An arginine projects from a helix of D,D-heptose 1,7-bisphosphate phosphatase from Bacillota, offering a binder both a charged tip to pair with and a long aliphatic stem to rest against. This enzyme is the target, and an 80-residue minibinder lays its strands across that helix and the surface beside it. All structures and binding effects described here are predicted by computation, and none has been measured.

Target sequence: MKVAFLDRDGTINKDYPDEHWRWIRSPEILPGAIEGMQFLNQKGYEIIIVSNQYLIGEGIISLEQYESFTAQLLRLLQKNHVSLLDVFYCPHSRAANCNCCKPNPGLIQQALRKYPDIELSTSFLCGDSQADLGLAENMGLSFYGIRIGKHPIASLKDLALFL

Starting binder sequence: MLKRYMLEEMYRTLDDESEFDRKEVDDDDNLFDRGKKYLKERGFEILEVDEEDDSALFVASKKDENGNVIAYFAIVLVEI

The arginine is the target's Arg75, which adjoins a nonpolar patch formed by Ala71 and Leu74. Every swap is made in the binder, and each mutant is compared with the parent sequence, meaning the best design so far.

The first mutant has glutamine in place of Glu52 and glutamate in place of Ala74, and predicted affinity decreases sharply. The salt bridge from position 52 to target Lys79 becomes a hydrogen bond, while the new Glu74 sits against the like charge of target Glu67. Binder Met10 also loses contact with target Ala71 and Leu74. Both charge changes plausibly contribute.

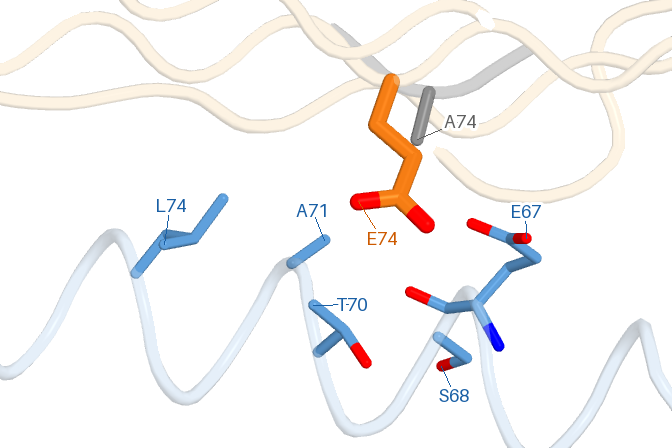
Glutamate (orange) in place of Ala74 (gray), with target residues including Glu67, Thr70 and Ala71 in blue. Dashes in these pictures mark polar contacts in a single prediction; only those that persist from model to model count as bonds in the text.

With glycine in place of Met6 and alanine in place of Asp50, predicted affinity decreases greatly. In the parent sequence, Met6 lies against target Gln78 and Asp50 forms a salt bridge with target Arg75. The mutant cannot be placed reliably on the target, and the loss of either side chain could be responsible.

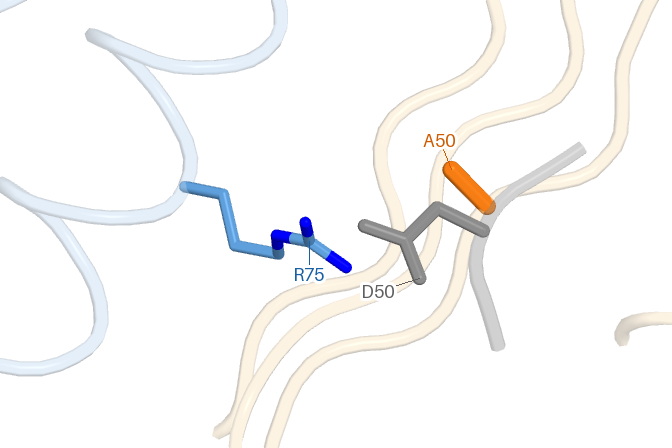
Alanine in place of Asp50, laid onto the parent's pose beside target Arg75.

Glutamine in place of Val76 produces a large decrease in predicted affinity. On the binder's fifth strand, this valine nestles among target Ala71, Leu74 and Arg75, and without it no dependable binding mode emerges. A longer, polar side chain probably fits this nonpolar spot poorly.

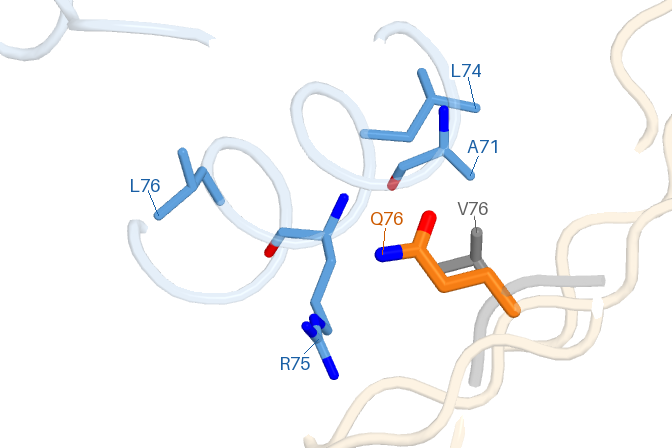
Glutamine in place of Val76, superimposed on the parent's pose near target Ala71, Leu74 and Arg75.

Threonine in place of Glu9 increases predicted affinity. Neither residue touches the target consistently, so the contacts do not explain the gain, although threonine's preference for strands may help the binder's first strand. This mutant becomes the parent sequence.

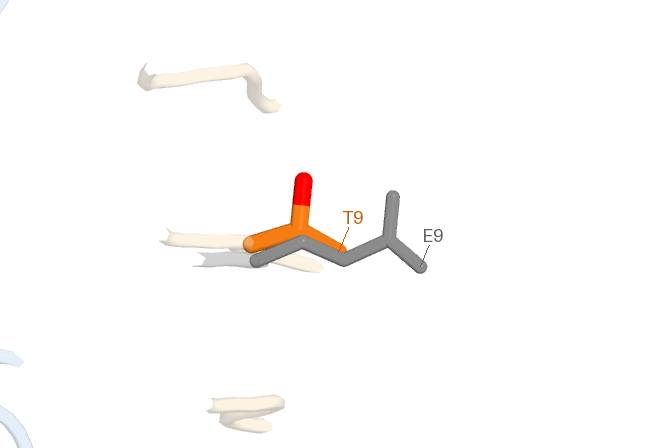
Threonine in place of Glu9, with no target residue near enough to draw.

Isoleucine in place of Arg22 decreases predicted affinity steeply. From the second strand, the arginine forms a salt bridge with target Glu46 and hydrogen bonds to target Ser83 and the Leu84 backbone. Isoleucine only grazes Leu84, which suggests that this position needs reach and hydrogen-bond donors.

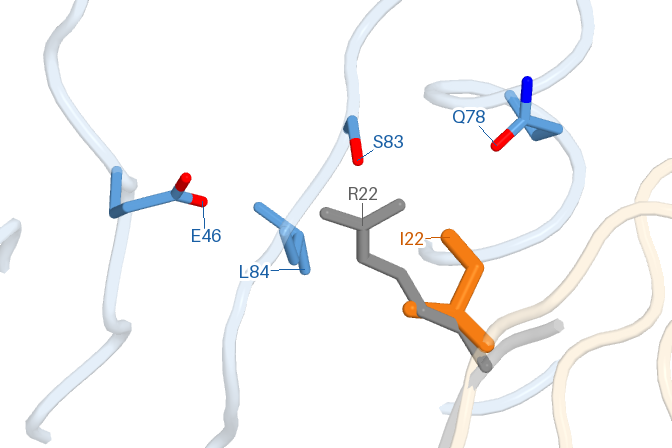
Isoleucine in place of Arg22, near target Glu46, Ser83 and Leu84.

When glutamine stands in place of Met10 and phenylalanine in place of Tyr72, predicted affinity decreases. The contact at position 10 shifts from target Thr70 to Leu74, while Phe72 retains the tyrosine's packing against target Leu63, Glu64 and Glu67. A polar amide beside a leucine is a plausible cost, but the missing hydroxyl cannot be excluded.

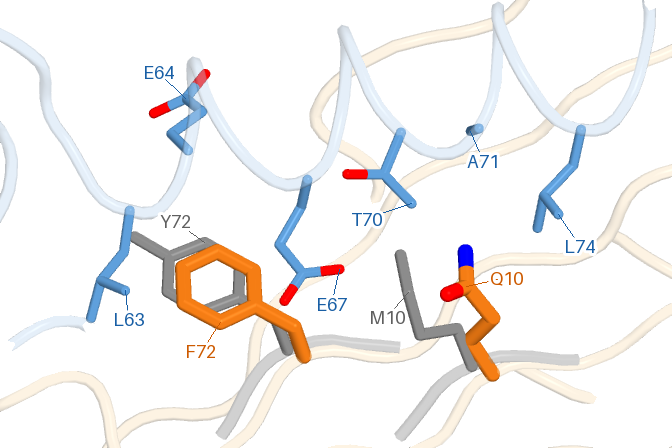
Glutamine in place of Met10 and phenylalanine in place of Tyr72, with target Leu63, Glu64, Glu67, Thr70 and Leu74.

Alanine in place of Phe20, together with aspartate in place of Glu52, brings a large decrease in predicted affinity. The phenyl ring covers target Leu74, Leu85 and Asp86, whereas alanine scarcely reaches the surface. Because Asp52 preserves the salt bridge to target Lys79, the lost ring is the likelier cause.

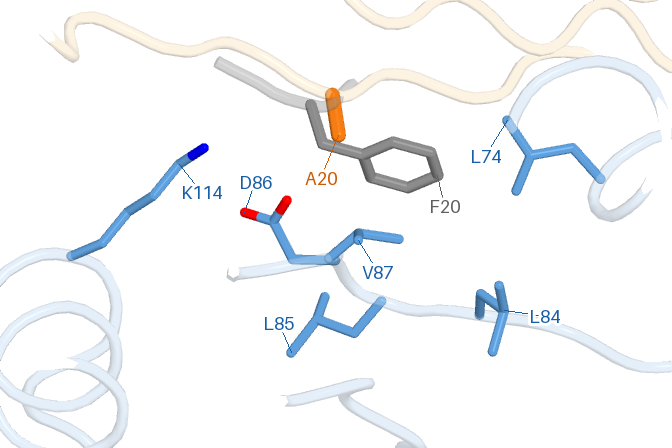
Alanine in place of Phe20, near target Leu74, Leu85 and Asp86.

The next mutant carries proline in place of Leu14 and aspartate in place of Glu19, and its predicted affinity increases. The loop proline, like the leucine, merely brushes target Leu63, but Asp19 turns a glancing contact with target Lys114 into a salt bridge. Binder Met10 also gains packing against target Glu67, as does binder Arg12 against target Leu63 and Tyr66. A stiffer loop, better charge pairing or both may be at work, and both swaps are carried forward.

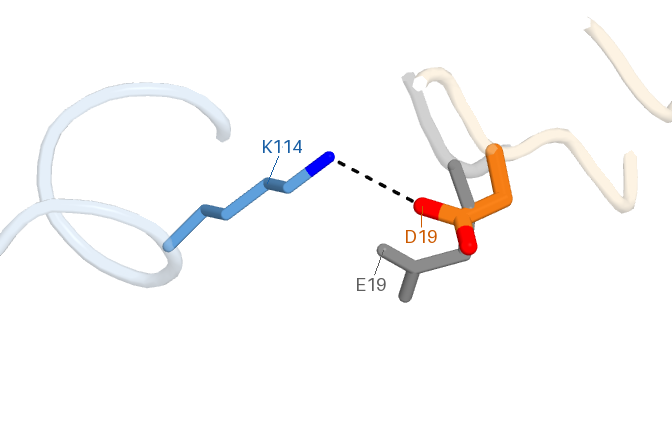
Aspartate in place of Glu19, beside target Lys114.

With aspartate in place of both Glu48 and Val76, predicted affinity decreases heavily. The parent's Glu48 hydrogen-bonds to target Ser68 and its Val76 covers the nonpolar patch, but the mutant's position on the target is uncertain. Burying a carboxylate at 76 is probably costly, although the two swaps cannot be separated here.

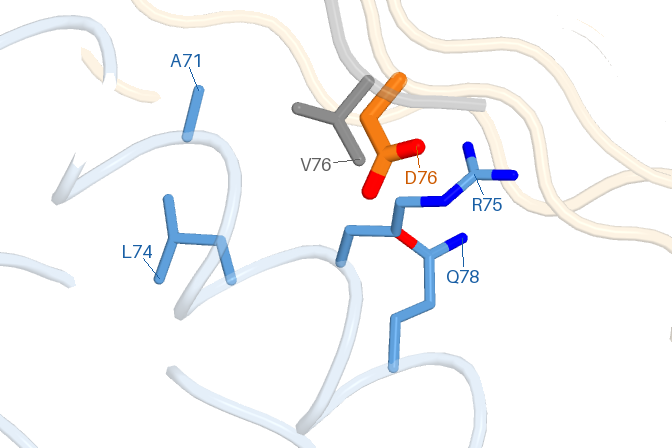
Aspartate in place of Val76, with target Ala71, Leu74, Arg75 and Gln78.

Glutamate in place of Val76, on its own, decreases predicted affinity sharply. No reliable arrangement replaces the valine's packing, despite the nearby positive charge of target Arg75. Taken with glutamine and aspartate, this suggests that position 76 needs a nonpolar side chain against the arginine's stem.

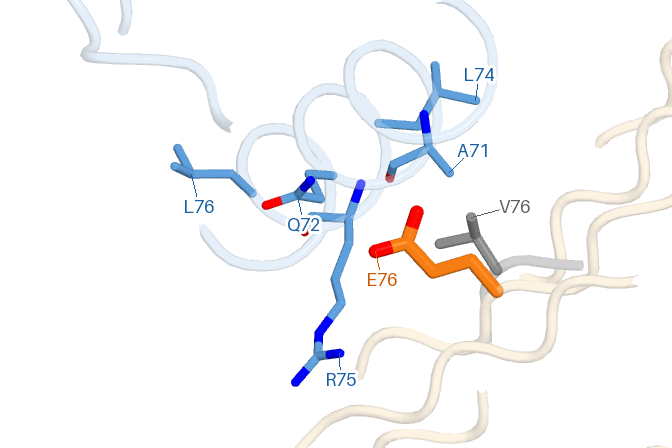
Glutamate in place of Val76, laid onto the parent's pose among target Ala71, Leu74 and Arg75.

For the mutant with aspartate in place of Arg12 and arginine in place of Leu57, the decrease in predicted affinity is large. Binder Arg12 lies along target Leu63 and Tyr66, pairs with Glu67 and hydrogen-bonds to Tyr89, while binder Leu57 rests on target Ala71, Gln72 and Arg75. The mutant has no well-defined placement, perhaps because each swap would bring like charges together, at target Glu67 and Arg75 respectively.

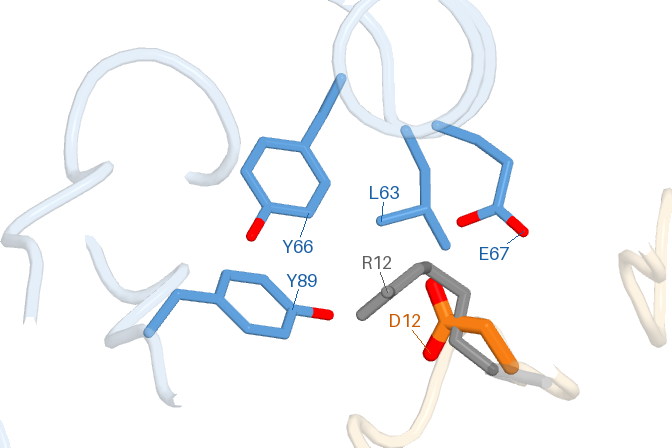
Aspartate in place of Arg12, overlaid on the parent's pose with target Leu63, Tyr66, Glu67 and Tyr89.

Histidine in place of Phe20 and leucine in place of Phe73 together decrease predicted affinity greatly. His20 hydrogen-bonds to the backbone of target Leu85, but the packing against target Leu74 and a backbone hydrogen bond to target Lys114 disappear. Position 73 has little contact in either form. A more polar ring at 20 seems a poor substitute, though Leu73 could also disturb the binder's fold.

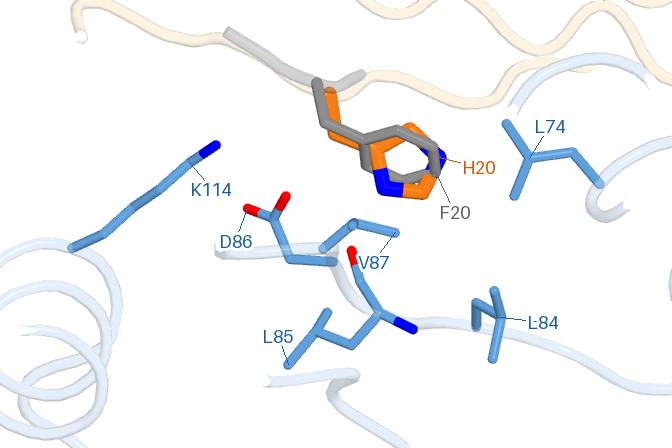
Histidine in place of Phe20, near target Leu74, Leu84, Leu85 and Asp86.

Aspartate in place of Glu52 with alanine in place of Tyr72 leaves predicted affinity about the same. Asp52 pairs with target Arg75 as well as Lys79. Ala72 still meets target Leu63 and Glu67 but loses Glu64, which gains a hydrogen bond from binder Ser61. The ring appears dispensable here, although gains may offset losses. The parent sequence is retained.

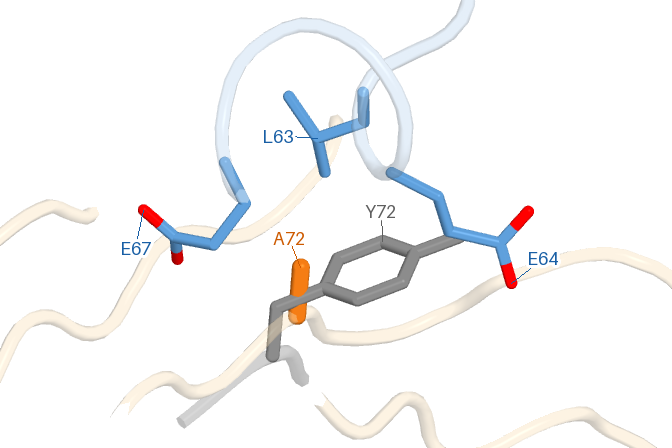
Alanine in place of Tyr72, beside target Leu63, Glu64 and Glu67.

Combining isoleucine in place of Arg22 with alanine in place of Leu47 gives a steep decrease in predicted affinity. The hydrogen bonds to target Ser83 and Leu84 vanish, and Ala47 hardly reaches target Glu64, where the leucine rests. Since Ile22 alone is costly in an earlier mutant, little can be inferred about position 47.

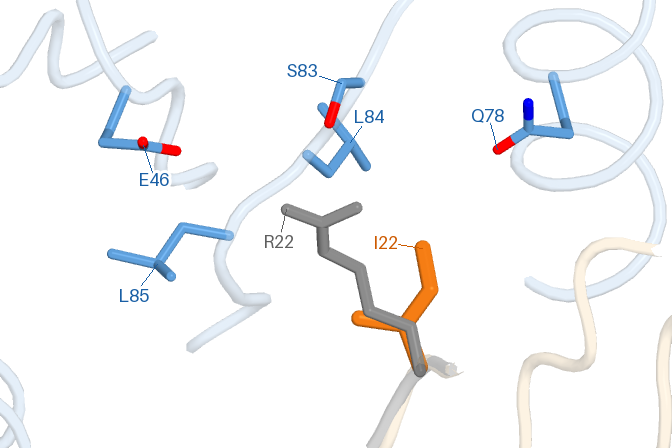
Isoleucine in place of Arg22, with target Gln78, Ser83, Leu84 and Leu85.

With alanine in place of Asp16, predicted affinity is essentially unchanged. A hydrogen bond and packing with target His92 give way to contact with target Pro91, apparently an even trade. The swap is not kept.

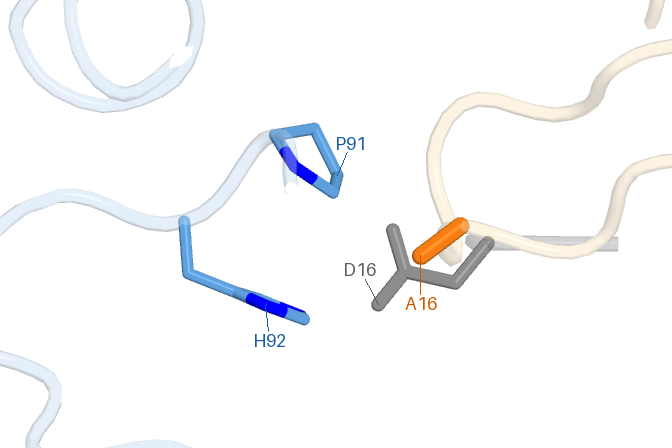
Alanine in place of Asp16, beside target Pro91 and His92.

Tyrosine in place of Glu8 and arginine in place of Ser61 increase predicted affinity. Where the glutamate only skims target Leu74 and Gln78, Tyr8 packs against both and hydrogen-bonds to Gln78 and the backbone of target Leu84. On the fourth strand, Arg61 forms a salt bridge with target Glu64, whereas the serine has no lasting contact. Either swap could account for the gain, and both enter the parent sequence.

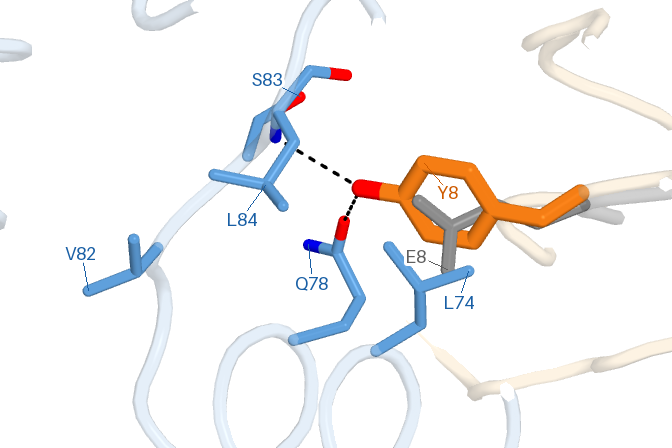
Tyrosine in place of Glu8, near target Leu74, Gln78 and Leu84.

Arginine in place of Phe32 makes no appreciable difference to predicted affinity. The position lies on the binder's first helix, where neither side chain steadily engages the target, and the parent sequence stands.

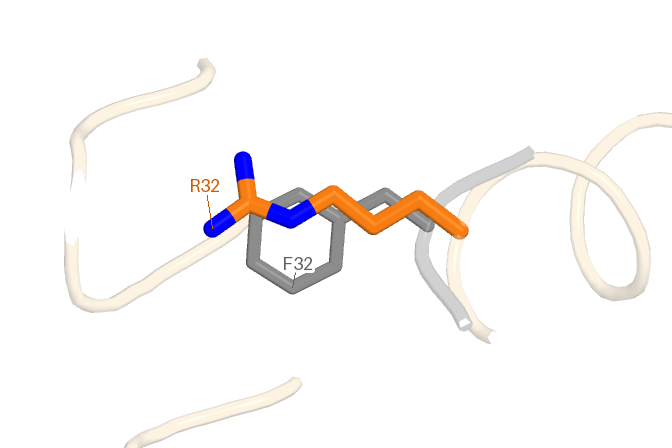
Arginine in place of Phe32, with no target residue close enough to show.

The best design overall carries Tyr8, Thr9, Pro14, Asp19 and Arg61. Its interface is modelled with confidence, and its predicted affinity is far higher than that of the starting binder.

Final binder sequence: MLKRYMLYTMYRTPDDESDFDRKEVDDDDNLFDRGKKYLKERGFEILEVDEEDDSALFVARKKDENGNVIAYFAIVLVEI

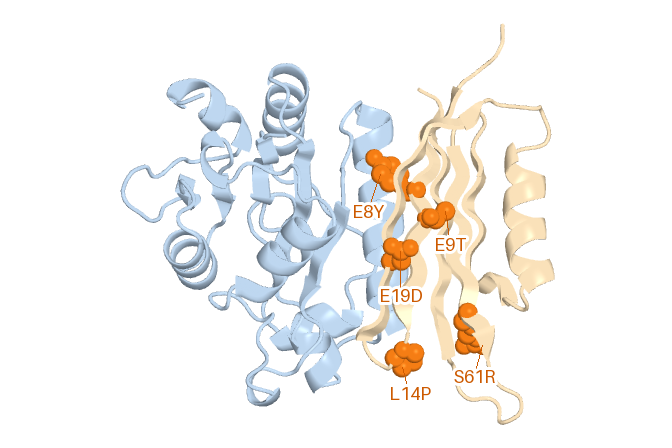
The final complex, with the target in pale blue, the binder in pale orange and the side chains that differ from the start as orange spheres.

Against this target, the predictions favor a nonpolar centre over Ala71, Leu74 and the stem of Arg75. The clearest requirement is a compact hydrophobic side chain at binder position 76. Paired swaps also point, less directly, to phenylalanine at 20, methionine at 10 and leucine at 57. Tyrosine at 8 extends this packing while adding hydrogen bonds.

Around that centre, the predictions favor complementary polar groups, most clearly binder Arg22 reaching the target loop at Ser83 and Leu84. In the best design, binder Arg12 and Arg61 face target Glu67 and Glu64, while acidic binder residues at 50, 52 and 19 face target Arg75, Lys79 and Lys114, although none of these positions is changed alone. Binder positions 16, 32 and probably 72 allow more freedom. The changes to avoid are polar or charged groups at 76, a small or polar residue at 20, a short hydrophobic residue at 22, and like charges beside the target's Glu67 or Arg75.